# Fitting a minibinder to a pentapeptide repeat protein

The surface covered by this binder lay toward the C-terminal end of a pentapeptide repeat-containing protein from Cyanophyceae. It consisted mostly of loops, with a short stretch of strand, and offered leucines and prolines among polar side chains and accessible backbone groups. The binder, an 81-residue helical miniprotein, met it with helices 2, 3 and 4 and nearby loops.

Target sequence: MNEIENLVRRYEGGERNFRHINLEGANLSNLDFKGADFGGANLRGADLSGADFSGADLSEADLRDANLTETNLNNANLRLSDQRGADLSHAQLKGADLGGSKTSSGARLPELPD

Starting binder sequence: MSFAEEVERLIEEGNYKALLEALEEKQEEAEEFFDSNGGSSKGLPPLYQAFINVKAQASQITDEEKFKKYMESMLEVLKEQ

Predicted complex (target, then binder):
């Protein structure tokens, strides 16, 4: 069983805590990780295209050079994530919290006001 | 006039609805580029992806004074691009 198949089976089995997991370069396209905790994960260069990460915790995740095209990130926690080089074309970001994150250009977003 | 200069002018005028519309236009430009470039943003300036983040964050702010302060802080971000 490859690494991604193992990850999917863990999620389908009810596991939600994947904090600090190393998924650099992983192909997660079109997979369902709704509500999962990927806080601090290494997702550099990963393909998340078309995946469902709605409500997920991606706080402090390394998303440099990630493919986030058509990714559902509605209500996701993206605080302090690093998105340098990421492609967000057609991503859904309604309700997402991007406070403190680094944008594709390297600029850091302010916190949402209270 | 550069986009950063346009943003600065709109902030000085207090026209934050027009500013959000300008950010939405930039997102649409980026997505049109992606669609016509074989599903790739390669060759598009990184600033266009930053506009997606800015719009998504700013559009969640309903208090006009807090929205104004947020966009004023974003001016430095946009000028550095």
């Amino acid at each position: 069983m490859n690494e991604i198949e193992n990850l999917v089976r863990r999620y389908e089995g009810g596991e939600r805590n994947f904090r600090h997991i190393n998924l650099e370069g992983a192909n997660l396209s079109n997979l369902d990780f709704k509500g999962a905790d990927f806080g601090g994960a290494n997702l550099r260069g990963a393909d998340l295209s078309g995946a469902d990460f709605s409500g997920a915790d991606l706080s402090e995740a390394d998303l440099r050079d990630a493919n986030l095209t058509e990714t559902n990130l509605n209500n996701a926690n993206l605080r302090l994530s690093d998105q340098r080089g990421a492609d967000l074309s057609h991503a859904q970001l309604k309700g997402a919290d991007l406070g403190g994150s680094k944008t594709s250009s390297g600029a850091r977003l302010p916190e949402l006001p209270d | 006039m550069s986009f950063a200069e346009e943003v600065e002018r709109l902030i000085e005028e207090g026209n934050y609805k027009a500013l959000l519309e300008a950010l939405e236009e930039k997102q649409e430009e980026a997505e049109e580029f992606f669609d016509s470039n074989g599903g790739s943003s390669k060759g598009l300036p990184p600033l266009y992806q930053a506009f997606i983040n800015v719009k998504a964050q700013a559009s969640q702010i309903t208090d006009e004074e807090k929205f104004k302060k947020y966009m004023e802080s974003m001016l430095e971000v946009l000028k550095e691009q």

All structures and binding effects were computed, not measured. Each trial made replacements in the working design, meaning the best binder so far.

## 1. E31→V, A50→L, N53→Y and S73→G

Binder E31 rested on target H90 and hydrogen-bonded to its backbone. A50 touched target T103, S73 grazed target P110, and N53 bonded to target Q83 beside L98 and T103. Predicted target engagement was reduced, and the variant was dropped.

Y53 kept the bond and spread onto target L88 and L109, but V31 made no lasting contact, and binder D35 lost its bond to target H90. A looser hold by helix 2 may have outweighed the added packing.

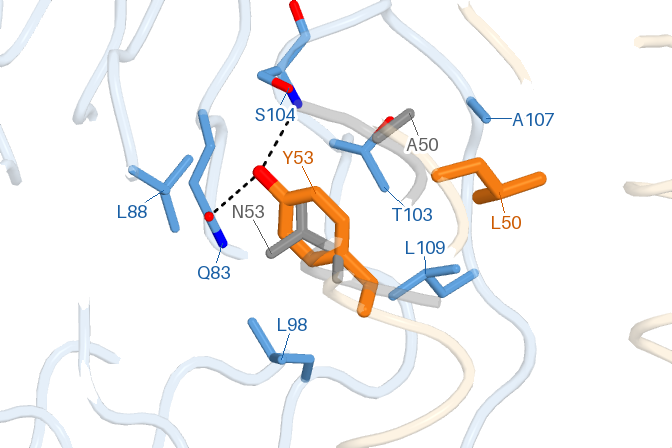
N53→Y and A50→L near target Q83, L88, L98 and T103, with old side chains gray, new ones orange and target residues blue. In every panel, a dashed line is a polar contact in that particular model; only those that persist from model to model count as bonds in the text.

## 2. F34→Y, D35→F, A56→F and I61→V

Binder F34 lay against target T69, S89 and H90, while D35 hydrogen-bonded to that histidine. A56 touched target L93, and I61 met target L112 and P113. The variant looked like a far worse binder in the prediction and was discarded.

No reliable arrangement of the complex emerged. Removing the aspartate's bond or forcing a ring into alanine's space could each have hurt.

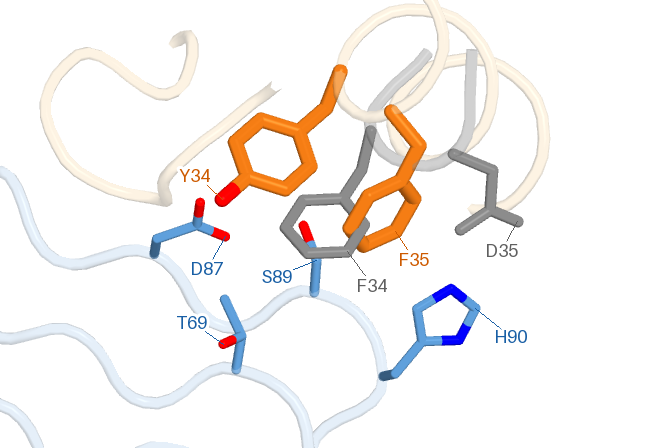
F34→Y and D35→F near target T69, S89 and H90, with the variant overlaid on the earlier pose.

## 3. E31→L, S40→N, Q60→N and Y70→M

Binder E31 held target H90, S40 brushed target D87, and Y70 covered target P110. Q60 lay on target G95 and bonded to the backbone of A96. With these replacements, the complex was expected to form far less readily, so none was kept.

The binder could not be placed with confidence. Leucine cannot make glutamate's side-chain hydrogen bond, and the shorter N60 may have fallen short of the target backbone.

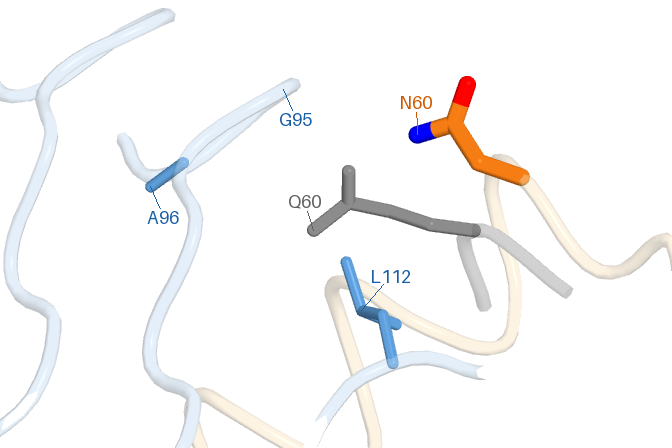
Q60→N near target G95, A96 and L112, with the variant overlaid on the earlier pose.

## 4. D35→H and I61→L

Binder D35, on helix 2, bonded to target H90, and I61, in the loop after helix 3, leaned on target L112 and P113. The result was likely a far poorer binder, and the working design stood.

Its pose was uncertain. Histidine removed a negative charge beside the target's histidine, while leucine moved a branch point; either might have spoiled the fit.

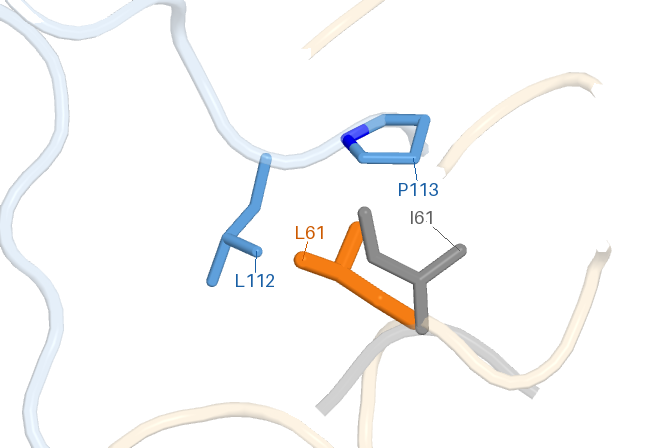
I61→L near target L112 and P113, with the variant overlaid on the earlier pose.

## 5. E31→D, I61→T, V77→T and Q81→N

Binder E31 engaged target H90, and I61 touched target L112 and P113. V77 sat on target A107, and the terminal Q81 bonded to target S105. Predicted affinity fell sharply, and the set was rejected.

No dependable complex was obtained. Shortening two hydrogen-bonding side chains while putting hydroxyls into two nonpolar contacts plausibly weakened several places at once.

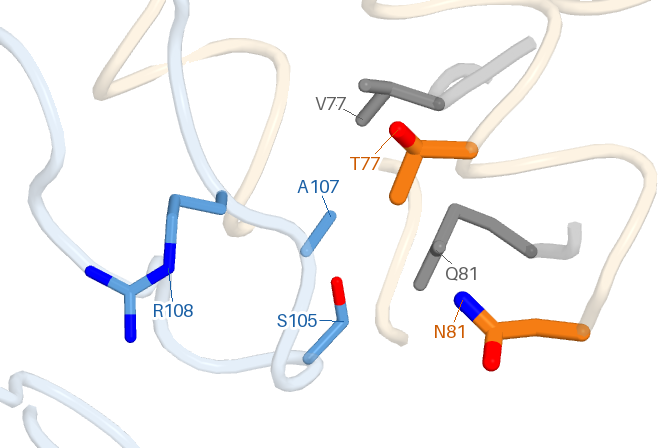
V77→T and Q81→N near target S105, A107 and R108, with the variant overlaid on the earlier pose.

## 6. E31→Y, Q49→N, A50→L and N53→L

Binder E31 held target H90. On helix 3, Q49 bonded to target S89 and the L88 backbone, A50 touched target T103, and N53 bonded to target Q83 beside L98. Modelled target engagement improved, and this variant became the working design.

Y31 packed against target S89 and H90, N49 bonded to target S104 and the A86 backbone, and L50 stayed on target T103. L53 gave up the polar bond and settled among target L88, L98 and L109. Matching a leucine to this hydrophobic cluster was a plausible benefit, though no replacement was tested alone.

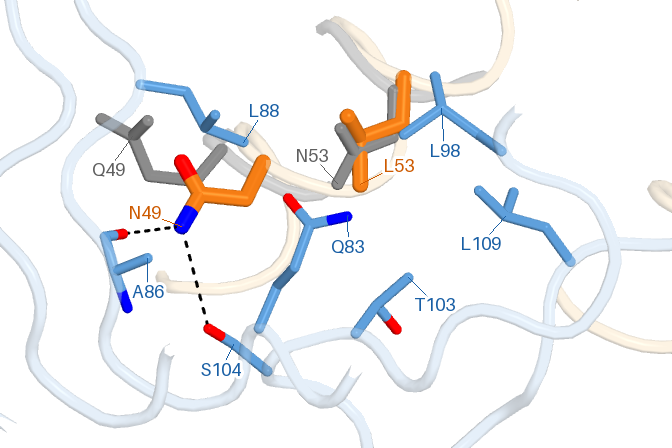
N53→L and Q49→N near target A86, L88, L98, S104 and L109.

## 7. S40→H, N49→F, Y70→W and S73→L

Binder S40 skimmed target D87, N49 bonded to target A86 and S104, and Y70 and S73 both rested on target P110. The modelled variant looked like a much worse binder and was set aside.

It had no trustworthy pose. Phenylalanine could not supply the asparagine's hydrogen bonds, and two larger side chains may have crowded the proline.

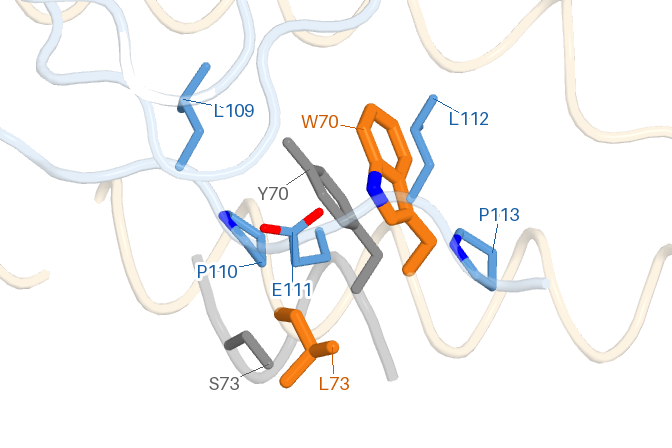
Y70→W and S73→L near target L109, P110 and L112.

## 8. Y31→E, L53→F, V54→T and A56→R

Binder Y31 covered target S89 and H90, and L53 sat in the target's leucine cluster. V54 grazed target L109, and A56 touched target L93. The altered binder was predicted to form its complex much less readily and went no further.

Its placement was unresolved. Glutamate at 31 had been compatible with the starting pose, so suspicion fell more on the bulk and charge introduced opposite the target's leucines.

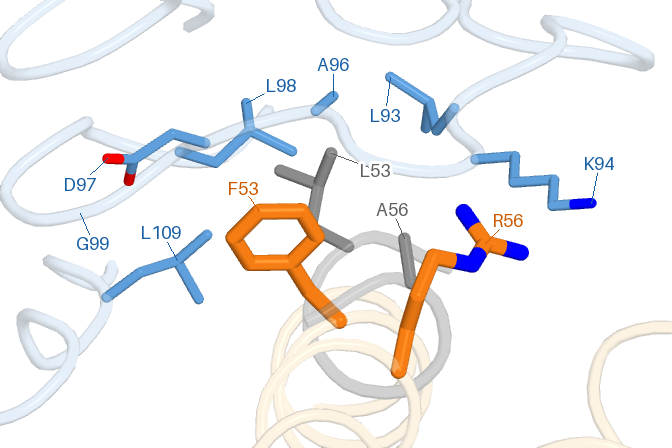
L53→F and A56→R near target L93, L98 and L109.

## 9. Y31→E, I52→V, Q57→F and M74→L

Binder Y31 lay on target S89 and H90, I52 lightly met target L88 and L93, and M74 brushed target P110. Q57 bonded to the target's L98 backbone and packed against L98 and L112. This was likely a far poorer binder, so the working design stayed.

No convincing pose was found. Phenylalanine lacks the amide that Q57 offered the backbone, one possible cause among several.

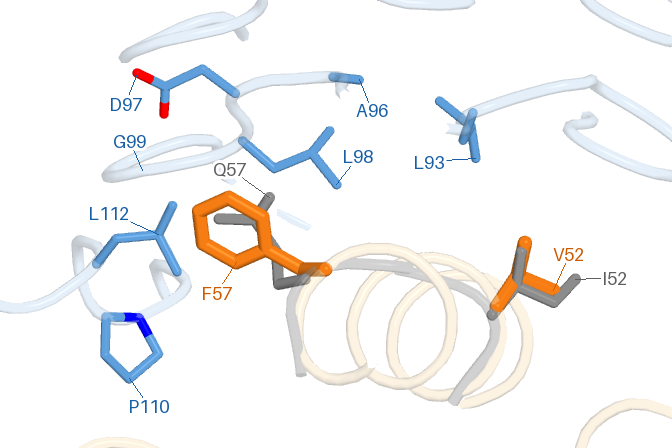
Q57→F and I52→V near target L93, L98 and L112.

## 10. Y31→M, F34→V, Q60→G and K66→M

The binder's Y31 and F34 rings shared target S89 and H90, with F34 also reaching T69. Q60 and K66 bonded to the target backbone at A96 and D114, respectively. Computed affinity dropped steeply, and the replacements were abandoned.

M31 retained only target H90, V34 only target S89, and M66 only target P113, while G60 made no stable contact. Thinner packing and the loss of both backbone bonds probably added up.

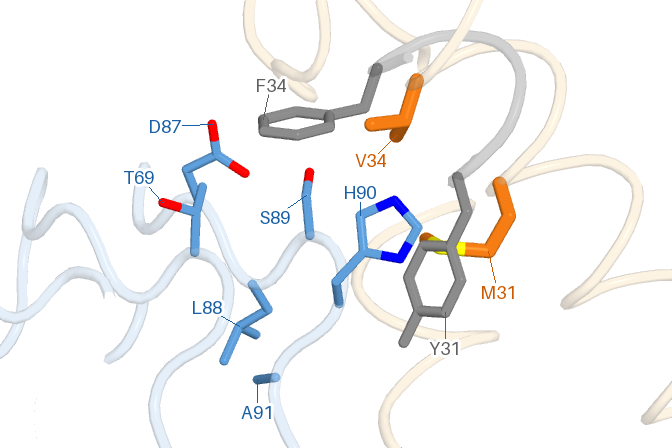
Y31→M and F34→V near target T69, S89 and H90.

## 11. L47→V

Binder L47, early in helix 3, made only glancing contact with target S105. Predicted engagement of the target improved, and V47 entered the working design.

The smaller valine had no persistent contact with the target. The contacts therefore did not explain the gain.

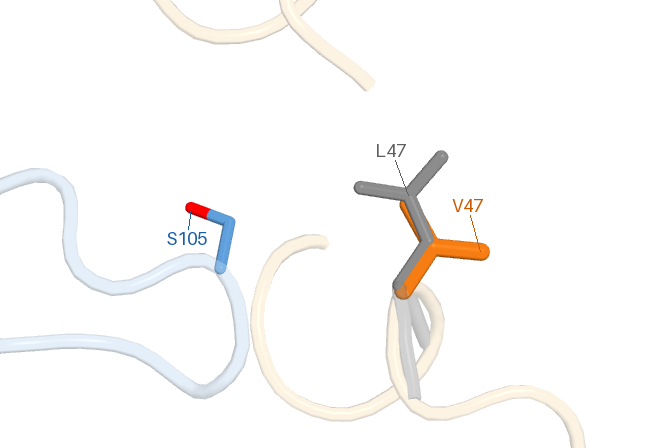
L47→V near target S105.

## 12. S59→E

Binder S59, late in helix 3, had no regular partner on the target. In the prediction, the variant looked neither better nor worse, and serine was retained.

E59 also stayed clear of the target, although binder Q57 gained a bond to the target's A96 backbone. A position outside the interface apparently had room for a longer, charged side chain.

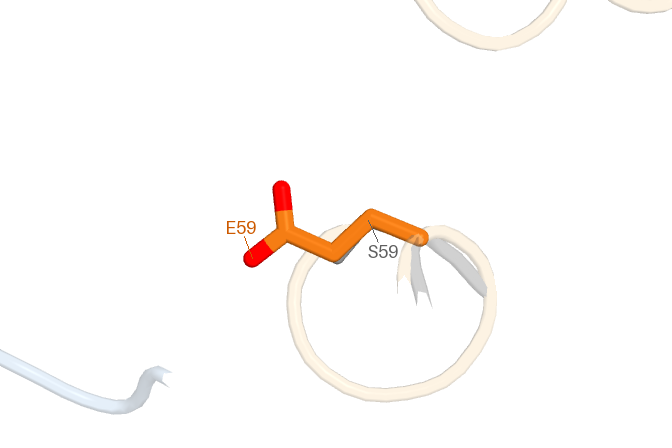
S59→E, with no target residue close enough to be drawn.

## 13. Y31→F and S41→Y

Binder Y31 rested on target S89 and H90, while S41, in the loop after helix 2, hydrogen-bonded to target D87 and S89. The complex was expected to form far less readily with this pair, and neither was adopted.

The model gave no secure pose. Swapping a small, closely bonded serine for a large ring seemed more disruptive than removing tyrosine's hydroxyl, but the two effects were not separated.

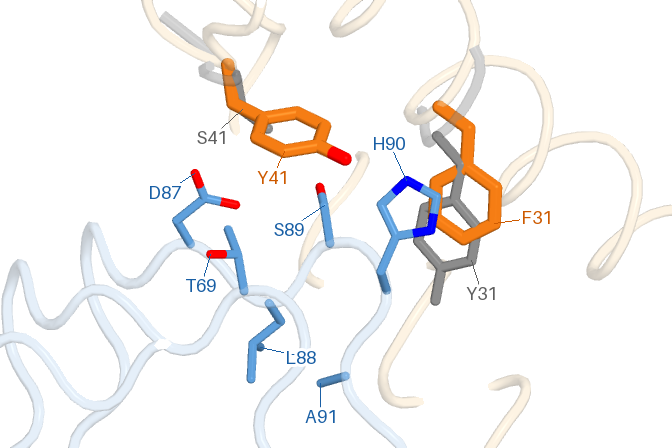
S41→Y and Y31→F near target D87, S89 and H90.

## 14. Y31→M, L50→I, L53→Y and K66→R

Binder Y31 touched target S89 and H90, L50 touched target T103, and L53 met target Q83 and the leucine cluster. K66 lay on target P113 and bonded to the D114 backbone. The variant was likely a much poorer binder and was not carried forward.

I50 shifted to target L109, Y53 bonded to target Q83 and S104, and R66 added a bond to the target's P113 backbone. However, M31 lost steady contact, and binder F34 and D35 both let go of target H90. As in trial 1, tyrosine at 53 accompanied a loosened helix 2, which may have cost more than the new bonds supplied.

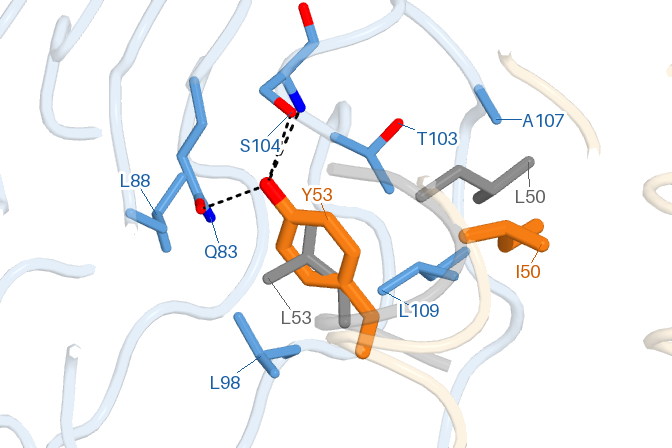
L53→Y and L50→I near target Q83, L98, T103 and L109.

## 15. F34→L

Binder F34 spanned target T69, S89 and H90 from helix 2. With this replacement, predicted affinity decreased greatly, so phenylalanine stayed.

L34 kept target S89 and H90 but missed T69. The following binder loop gained hydrogen bonds, while binder Y31 lost target S89 and N49 lost target A86 and L88. The broad ring probably helped seat the wider interface in a way that leucine's hydrophobicity alone could not.

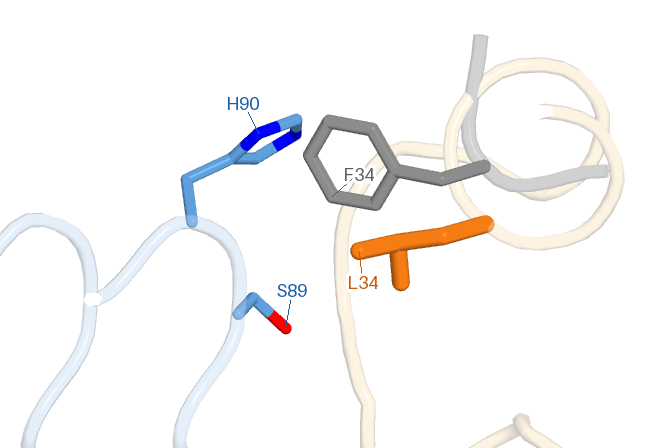
F34→L near target S89 and H90, with the old binder overlaid on the new pose.

## 16. Q57→L

Binder Q57 packed against target L98 and L112 and hydrogen-bonded to the L98 backbone. Computed target engagement was reduced, and glutamine was kept.

L57 preserved the packing but could not make the bond. Even between leucines, the position appeared to need a polar tip to satisfy the target's backbone.

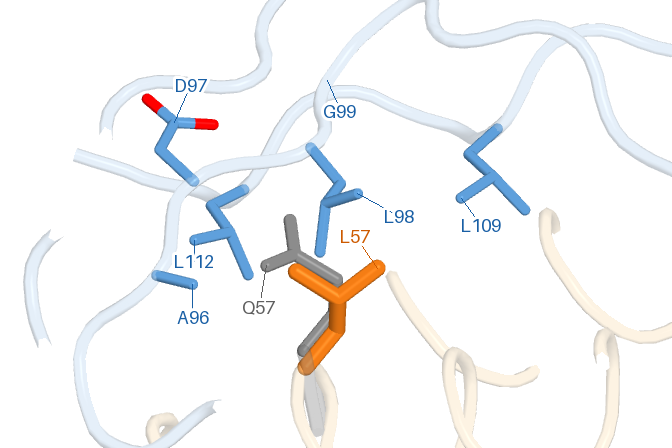
Q57→L near target L98, L109 and L112.

## 17. S40→F and I61→V

Binder S40 only skimmed target D87, while I61 leaned on target L112 and P113. The variant looked like a better binder in the model and became the working design.

F40 spread over target A66, N67 and D87, and binder L44 joined it on that aspartate, although binder S41 lost its hydrogen bonds. V61 kept target P113, while binder Q60 picked up target L112. The ring's added coverage was a plausible source of the gain, but valine may have contributed.

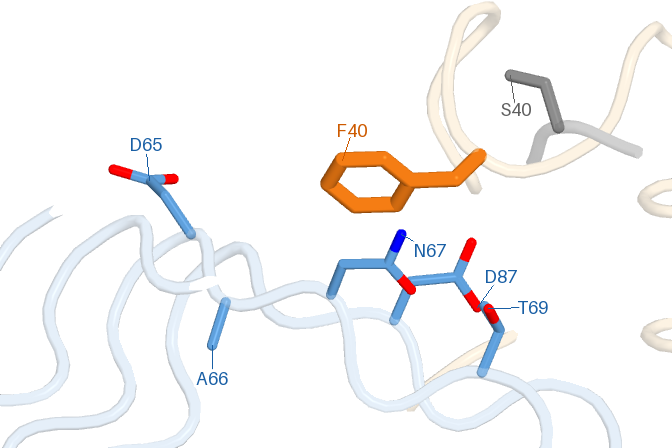
S40→F near target A66, N67 and D87.

## What this target wants from a binder

The best design carried E31→Y, S40→F, L47→V, Q49→N, A50→L, N53→L and I61→V. It had a confidently modelled interface and was predicted to bind far better than the starting design.

Final binder sequence: MSFAEEVERLIEEGNYKALLEALEEKQEEAYEFFDSNGGFSKGLPPVYNLFILVKAQASQVTDEEKFKKYMESMLEVLKEQ

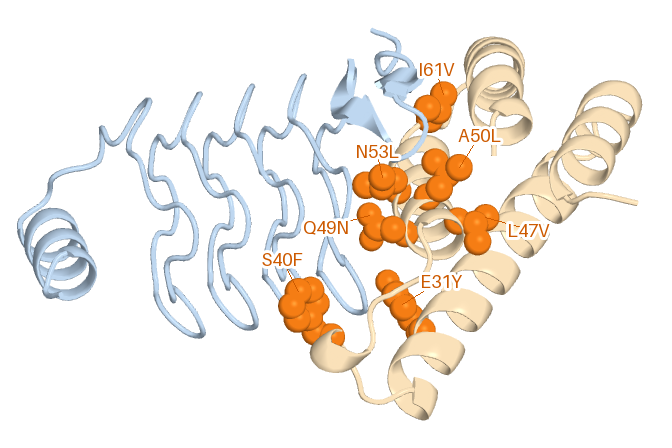
The final complex, with the target pale blue, the binder pale orange and side chains differing from the start as orange spheres.

The predictions favored aromatic cover over the target's loops: binder F34 and Y31 around target S89 and H90, with D35 bonding to the histidine, and F40 over target A66, N67 and D87. Of these, only F34 was tested alone.

Along helix 3, they favored aliphatic packing framed by amides. Binder L53 faced target L88, L98 and L109, supported by L50, I52 and the small A56, while N49, Q57 and Q60 bonded to the target backbone. Valine was preferred to leucine at 47 for unexplained reasons. Binder V61, K66, Y70 and M74 covered the target's proline-containing tail.

The clearest things to avoid were losing the ring at binder position 34 and the hydrogen-bonding amide at 57. Aromatics at 41, 49 or 53, bulk at 56 and replacements of D35 also fared poorly in the predictions, though always alongside other changes.